The target is the ribosomal processing cysteine protease Prp from an Acholeplasmataceae bacterium. The site spans a helical face rich in acidic side chains and the neighbouring strands, which offer hydrophobic patches.

Target sequence: MIRVTVKTYNQFIEEITVSGHANYAEAGYDIVCSAVSTAMYLSLGLIEKVCSKYDFQSNEDEAVMQLKIFETNDLTEMVLDNLVNSLEGISADYADYLQVKIVNRR

Starting nanobody (VHH) sequence: QVQLVESGGGLVQPGGSLRLSCAASGFTLSYFNMGWFRQDPGKEREFVAALRAIGGSTAYADSVKGRFTISRDNAKNTLYLQMNNPKPEDTAVYYCARILYLNGNGYSVYVLYWGQGTQVTVSS

Structure prediction before any mutation:
């Protein structure tokens, strides 16, 4: 199962962490893993252009991708909202393989 | 500082019309999924309508479909709910909301923050 954690702070998204494997099919044929990876890297490409301060880390051996936002703006939030909405859409169709959780930090 | 301020509520006759407004400040409203929710005393807030940022598609609760219309004016940074043919069952406090995600016709929705609310009373 892929687990997505969306951390919010002060009404903004500060972090998105994606961990695990869908195990929907074997490597090379797993459409759930492919959909999640594509959504993450497409969004990262836009974040690199519109966000002034962020960090992205990935560890393929541990199956973890983490995007942290240190300085937000309207365009950054638009990209992140679209990413979360897309991941939730995949989760609705593949509920046994992908879970999205929102965590609000005060 | 982000704010959502609803206005335009009040008393309306069954079969009449009323338009609610939600003025947004501190962010560009058209970049985000936005919606209207309502709450009766002693009940949970219920979904009424949403307008998606990308594509501009709308979603409505079955109870209001065909009667209510959500829209926005980007120049005024304002969201609207046009309430046609209101019924006594539509009496509630109406809230504007910024929606993080919305699945289907509002069956799965997460609200990031709410407005202050405006009372709508449909006389019986």
């Amino acid at each position: 199962m892929i687990r997505v954690t969306v951390k919010t702070y002060n009404q903004f998204i500060e972090e998105i962490t994606v961990s695990g494997h869908a195990n929907y099919a074997e490597a090379g044929y797993d459409i759930v893993c492919s959909a999640v990876s594509t959504a993450m890297y497409l969004s990262l490409g836009l974040i690199e252009k519109v966000c002034s301060k962020y960090d992205f880390q990935s560890n393929e051996d541990e199956a973890v991708m983490q995007l942290k936002i240190f300085e937000t703006n309207d365009l950054t939030e638009m990209v992140l909202d679209n990413l979360v909405n897309s991941l939730e859409g995949i989760s609705a169709d593949y509920a046994d393989y992908l879970q999205v959780k929102i965590v609000n930090r005060r | 500082q982000v704010q959502l301020v609803e206005s335009g509520g009040g008393l309306v006759q069954p079969g009449g019309s009323l338009r609610l407004s939600c003025a947004a400040s501190g962010f560009t409203l058209s970049y985000f999924n936005m919606g209207w929710f309502r709450q009766d005393p002693g009940k949970e807030r219920e979904f009424v309508a949403a307008l998606r940022a990308i594509g501009g598609s709308t979603a409505y609760a079955d109870s209001v479909k065909g009667r209510f219309t959500i829209s926005r004016d980007n120049a005024k940074n304002t969201l609207y709910l046009q309430m046609n043919n209101p019924k006594p069952e539509d009496t509630a406090v109406y809230y504007c909301a910024r929606i993080l995600y919305l699945n289907g016709n509002g069956y799965s929705v997460y609200v990031l923050y709410w407005g202050q609310g405006t009372q709508v009373t449909v006389s019986s």

All structures and binding outcomes here are computed, and none has been measured. Residues are numbered sequentially along each chain, not by an antibody scheme.

At the start, the binder's CDR1 lies against the target helix around D74 and M78. In CDR3, R98 forms salt bridges with target E77 and D81, while L100 sits between helix and strands. Each design makes substitutions in the reference, the best binder so far, which is initially the starting nanobody.

## Design 1: Y31W, Y113T

Binder Y31 rests on target D74, L75 and M78, and Y113 on target Q11. Computed against the reference, the pair is strongly negative for binding. No reliable pose emerges. Tryptophan may crowd the helix, or threonine may be too short to cover target Q11.

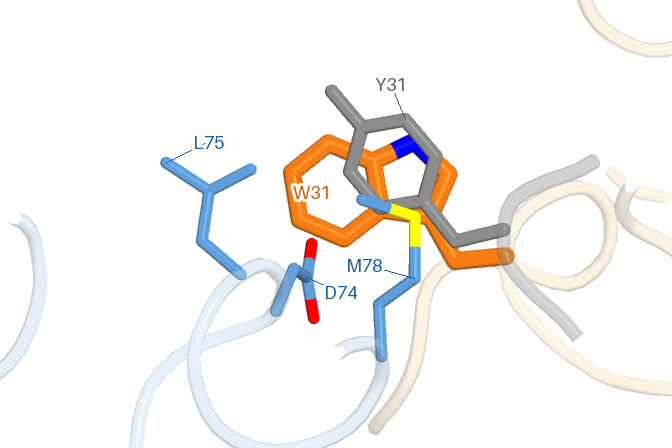
Y31W beside target D74, L75 and M78, with the old side chain gray, the new one orange and target residues blue. Throughout, dashed lines are the polar contacts of just the one model drawn; the text follows the consensus of the predictions, so the two can differ.

## Design 2: Y31L, F32W, I54V, Y101I

Binder Y31 and F32 cover the target helix from D74 to D81, I54 grazes target N82, and Y101 lies on target N85, E88 and I102. If these substitutions were made, predicted binding would be severely compromised. The binder cannot be placed with confidence, perhaps because three aromatic contacts change shape at once.

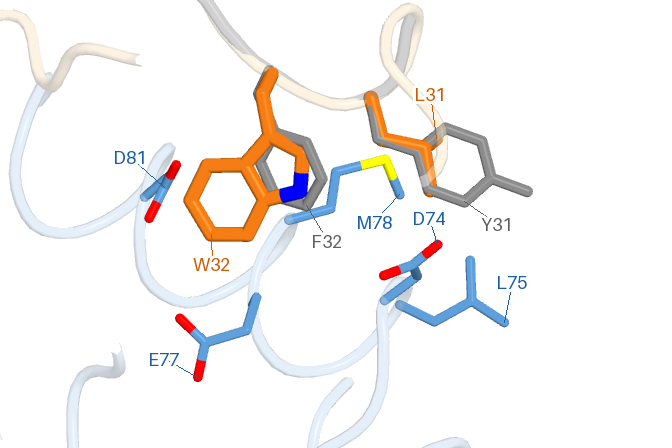
F32W and Y31L, laid onto the reference pose, near target D74, E77, M78 and D81.

## Design 3: F32I, L112R

Binder F32 contacts target D74, E77, M78 and D81, while L112 brushes target T8 and Q11. This pair is expected to leave the binder holding much less tightly. The pose is uncertain. Branched isoleucine may be a poor replacement for a flat ring, although the added charge could also be responsible.

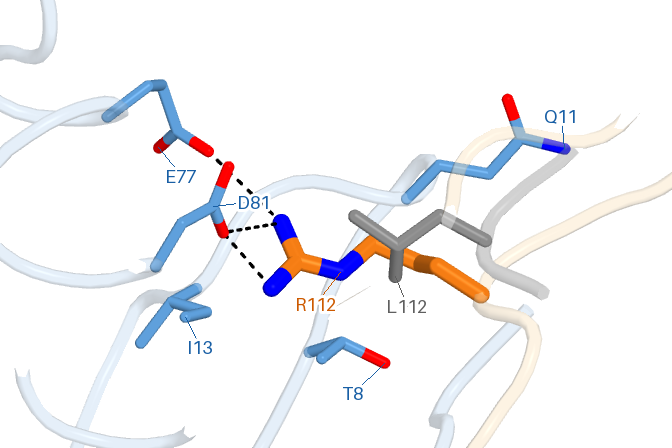
L112R with target T8, Q11, I13, E77 and D81.

## Design 4: N33Q, Y113W

Binder N33, in CDR1, skims target N85, and Y113, at the end of CDR3, leans on target Q11. The computed effect is strongly positive, and this design becomes the reference.

W113 covers target F12 as well as Q11, and binder L112 gains a backbone hydrogen bond to that same glutamine. Q33 remains marginal. The broader indole ring is the likelier cause, though neither substitution is tested alone.

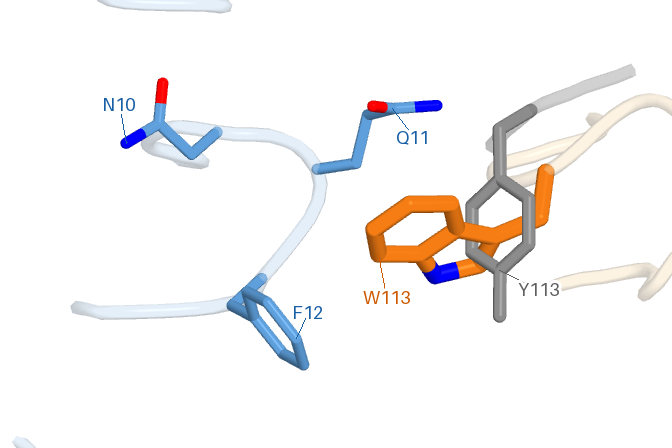
Y113W beside target N10, Q11 and F12.

## Design 5: L102E, L112S

The backbones of binder L102 and L112 hydrogen-bond to target N85 and Q11, respectively. Were both replaced, modelled binding would suffer greatly. No dependable complex results. Glutamate may be repelled by the acidic helix, and serine gives up hydrophobic surface beside the strands.

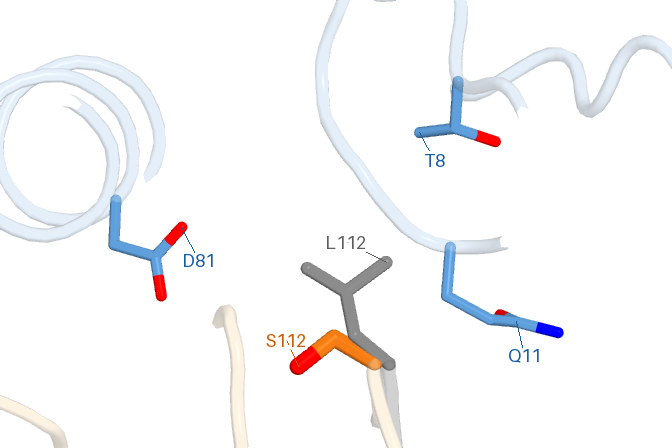
L112S with target T8, Q11 and D81.

## Design 6: R52Q, L100K, Y110M, L112I

Binder R52 grazes target N85, L100 nestles against target D81 and V84, Y110 covers target I102, and L112 bonds to target Q11. The prediction is a much weaker hold, with no trustworthy pose. Burying a charged lysine near target V84 is one plausible cost among several.

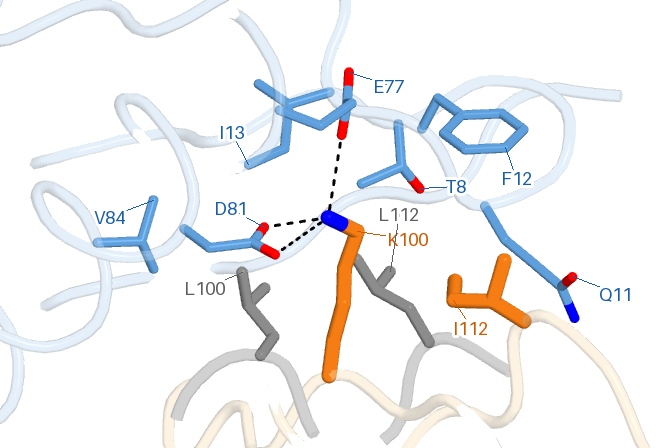
L100K and L112I among target T8, Q11, I13, D81 and V84.

## Design 7: G26E, Y101E, L102A, Y110F

Binder G26 just reaches target D74, while Y101, L102 and Y110 together engage target N85, E88 and I102. Computed against the reference, the set is strongly negative.

E26 finds no stable partner, and E101 and A102 only skim the helix, although F110 stays on target I102. Small gains on the strands accompany the loss of binder F32's contact with target M78. Adding two carboxylates near an acidic surface probably hurts.

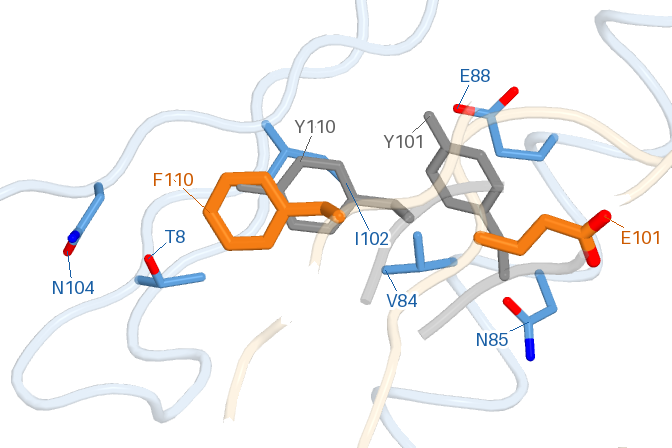
Y101E and Y110F near target V84, N85, E88 and I102.

## Design 8: F27H, Y101R, L102A, Y107P

Binder F27 brushes target D74, Y101 lies on target N85, E88 and I102, and L102 bonds to target N85. Y107 has no lasting contact. With these substitutions, predicted binding is improved, and all four enter the reference.

H27 hydrogen-bonds to target D74, R101 lies against target E88, and A102 meets target I102. Binder R52 gains a salt bridge to target E88 and N103 a hydrogen bond to target S91, while T28, F32 and L100 each lose a helix contact. Better charge matching and a resettled CDR3 may explain the gain, but no single substitution can be credited.

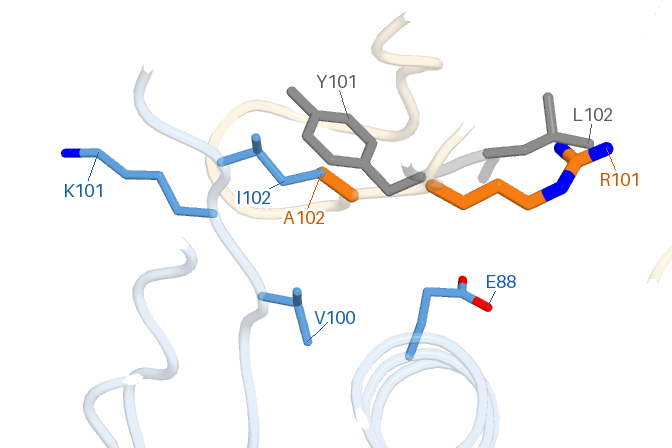
Y101R and L102A, with the old binder laid onto the new pose, near target E88, V100, K101 and I102.

## Design 9: R52H, Y110L

Binder R52, in CDR2, pairs with target E88. Y110 hydrogen-bonds to target T8 and covers target I102. The changes are expected to loosen binding greatly. H52 loses touch, and L110 keeps only target I102. Histidine probably lacks the reach and charge for the bridge, and leucine has no hydroxyl to offer.

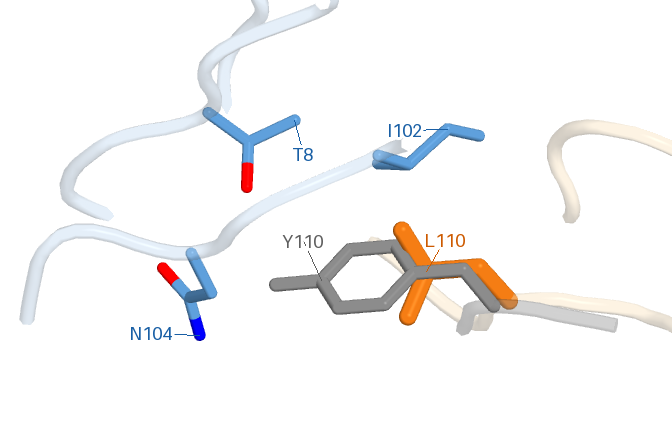
Y110L beside target T8, I102 and N104.

## Design 10: Y31S, R52D

Binder Y31 covers target D74, L75 and M78, and R52 bridges to target E88. The computed result is far worse than the reference, with no convincing pose. Serine removes a packing ring and aspartate turns attraction into likely repulsion, so either could be responsible.

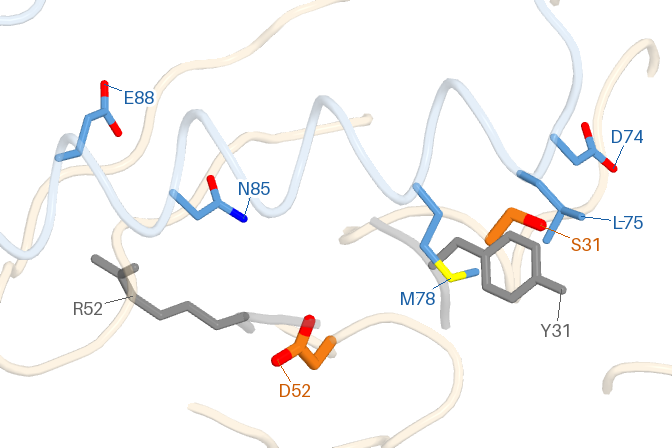
Y31S and R52D with target D74, L75, M78, N85 and E88.

## Design 11: R52L, R101Y, A102L, W113Y

Binder R52 and R101 engage target E88, A102 touches target I102, and W113 hydrogen-bonds to the backbone of target Q11. If all four were changed, predicted binding would be badly compromised.

L102 reaches more of the target, but L52 loses the salt bridge, Y101 only grazes target E88, and Y113 loses the hydrogen bond. Extra packing apparently cannot repay those losses.

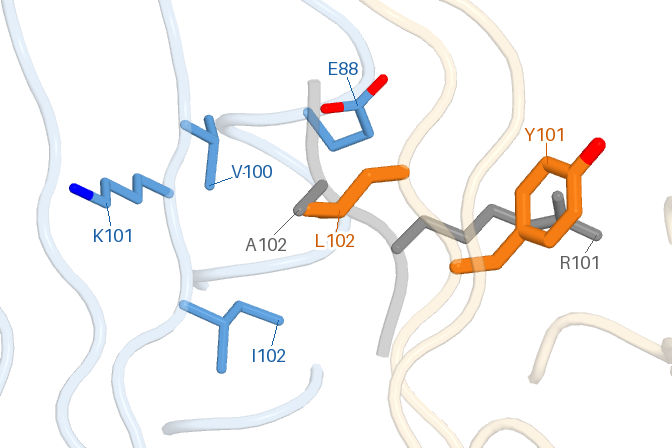
A102L and R101Y near target E88, V100, K101 and I102.

## Design 12: N103T, Y110P

Binder N103 hydrogen-bonds to target S91 and the V100 backbone, and Y110 to target T8. In the model, this pair leaves binding much weaker. T103 disengages, P110 retains only target I102, and binder R52 loses its salt bridge. Both new residues restrict the backbone and may distort CDR3.

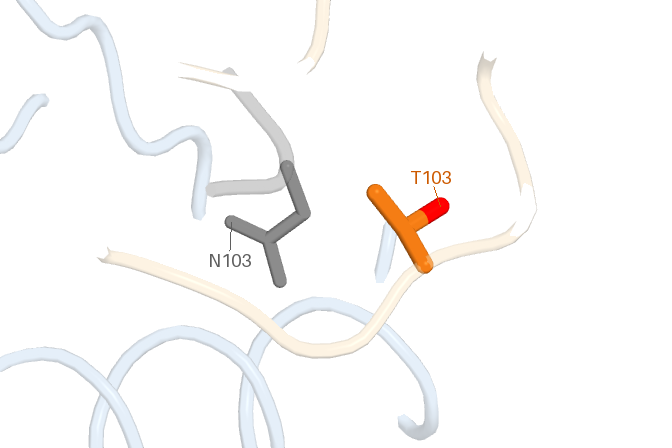
N103T, with the old binder laid onto the new pose and no target residue close enough to draw.

## Design 13: S30A, R101D

Binder S30 has no stable contact, and R101 rests on target E88. Computed against the reference, the pair is negative for binding. A30 remains unengaged, while D101 puts a negative charge beside target E88, and binder R52's bridge disappears. Repulsion is the likely reason, consistent with E101 in design 7.

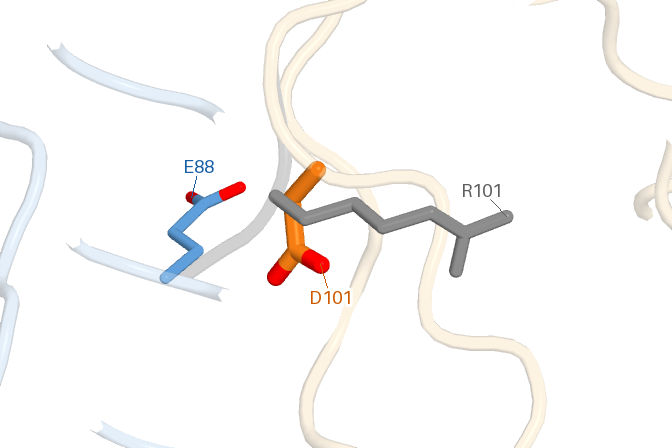
R101D beside target E88.

## Design 14: Y110F, W113L

Binder Y110 hydrogen-bonds to target T8, and W113 to the backbone of target Q11. Were these substitutions made, predicted binding would fall sharply. F110 still touches target I102 and L113 target Q11, but both hydrogen bonds vanish. Hydrophobic contact alone seems insufficient along these strands.

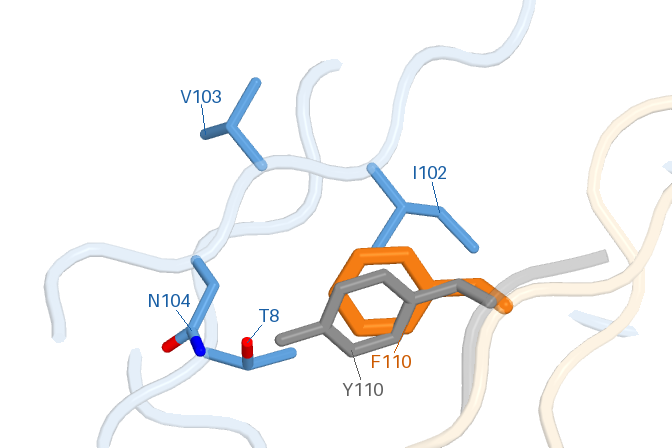
Y110F with target T8, I102, V103 and N104.

## Design 15: H27F, R52K

Binder H27 hydrogen-bonds to target D74, and R52 pairs with target E88. The altered binder is expected to hold much less tightly. F27 only brushes target D74, though binder T28 regains its bond there, and K52 makes no lasting contact. Phenylalanine lacks a side-chain donor, and lysine may lack arginine's reach despite sharing its charge.

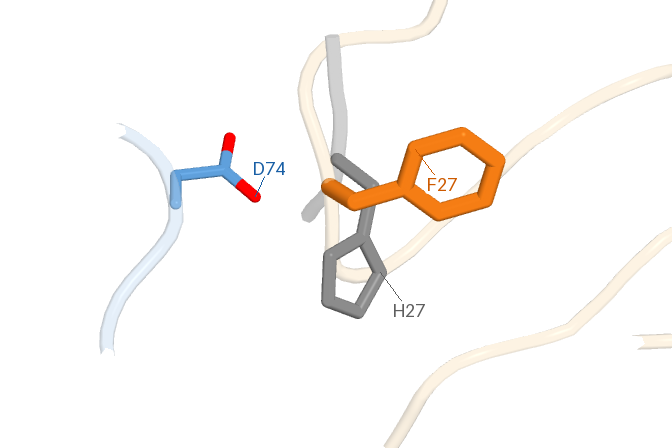
H27F beside target D74.

## Design 16: H27F, Y31D

Binder H27 and Y31 both contact target D74, with Y31 extending over target L75 and M78. The computed effect is strongly negative, and the pose is unresolved. Besides the lost histidine bond, an aspartate facing target D74 probably trades packing for repulsion.

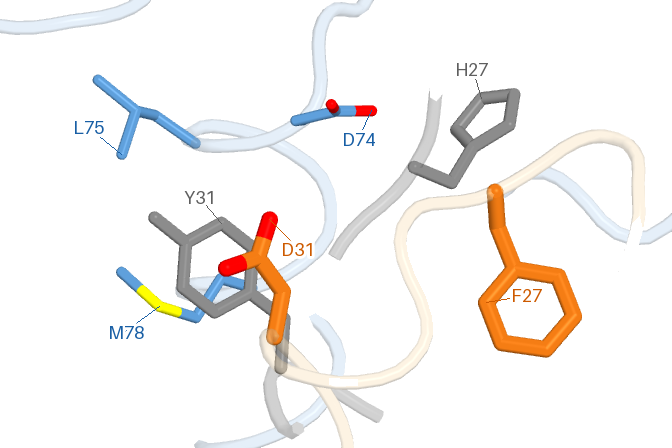
Y31D and H27F near target D74, L75 and M78.

## Design 17: F32Y, L112Y

Binder F32 sits on target D74, E77 and D81, and L112 on target T8, Q11 and F12. If both became tyrosine, modelled binding would be severely impaired. No reliable placement is found. Either position may have too little room for a larger, more polar side chain.

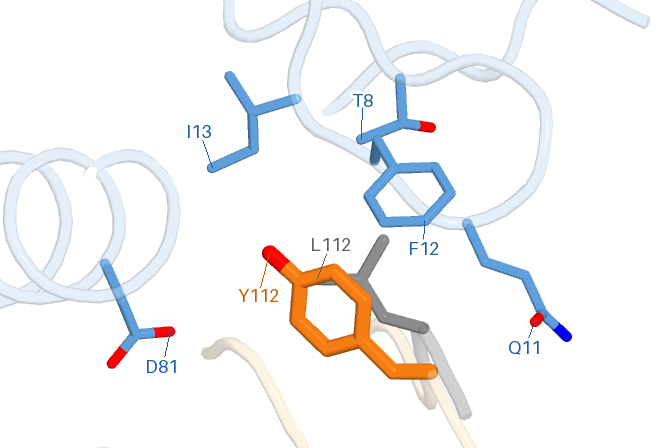
L112Y among target T8, Q11, F12, I13 and D81.

## Design 18: Y31F, L100Y, R101I, W113Y

Binder Y31 and R101 lie on the helix, L100 fits among target I13, V84 and I102, and W113 holds target Q11. The set is predicted to loosen binding greatly and gives no credible pose. Tyrosine may overfill the space around binder position 100, but the four effects cannot be separated.

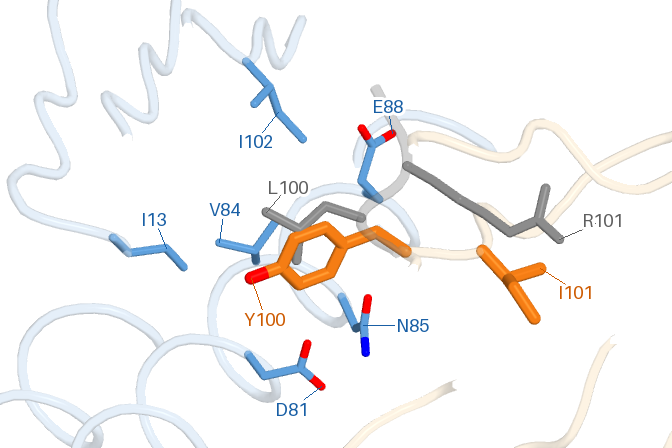
L100Y and R101I near target I13, V84, E88 and I102.

## Design 19: S108N, V109Y

Neither binder S108 nor V109, both in CDR3, contacts the target consistently. Computed against the reference, the pair is positive for binding and is carried forward.

The new side chains also lack steady contacts. Elsewhere, binder A102 gains target V100, while N103 gains contact with target Q99 and a backbone hydrogen bond to target E88. Binder R52's bridge and R101's packing with target E88 are lost, as is N103's backbone pairing with target V100. The loop may shift indirectly, but the contacts do not clearly explain the gain.

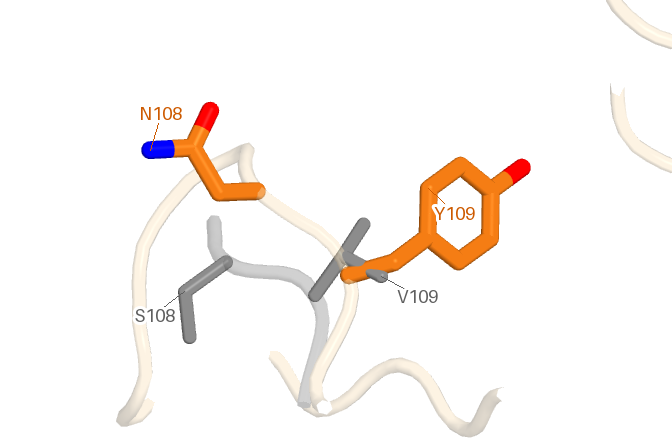
S108N and V109Y, with no target residue close enough to draw.

Design 19 is the best overall, with predicted binding far better than at the start and a confidently modelled interface. It carries F27H, N33Q, Y101R, L102A, Y107P, S108N, V109Y and Y113W.

Final sequence: QVQLVESGGGLVQPGGSLRLSCAASGHTLSYFQMGWFRQDPGKEREFVAALRAIGGSTAYADSVKGRFTISRDNAKNTLYLQMNNPKPEDTAVYYCARILRANGNGPNYYVLWWGQGTQVTVSS

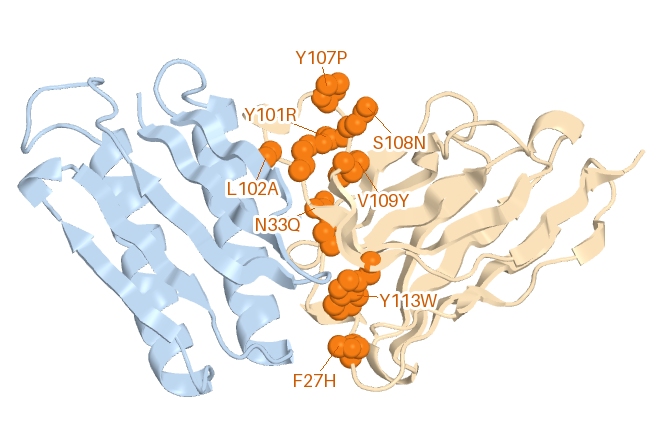
The final complex, with the target pale blue, the binder pale orange and side chains that differ from the start as orange spheres.

On the acidic helix, the predictions favor a hydrogen-bonding histidine at binder position 27, the rings of Y31 and F32, and R98 paired with target E77 and D81, although R98 is never varied. Between helix and strands, they favor a leucine-sized hydrophobe at binder position 100. Along the strands, they favor small A102, binder N103 through N105 bonding to the target backbone, leucine at 112, and aromatics that can also hydrogen-bond, Y110 and W113. Arginine is the preferred residue among those tried at binder positions 52 and 101, though its hold on target E88 does not persist in the final model.

The predictions disfavor acidic side chains facing target D74 or E88, resizing binder positions 31, 32, 100 and 112, and removing the polar groups of Y110 and W113. Because every design combines substitutions, these preferences for single positions remain inferences.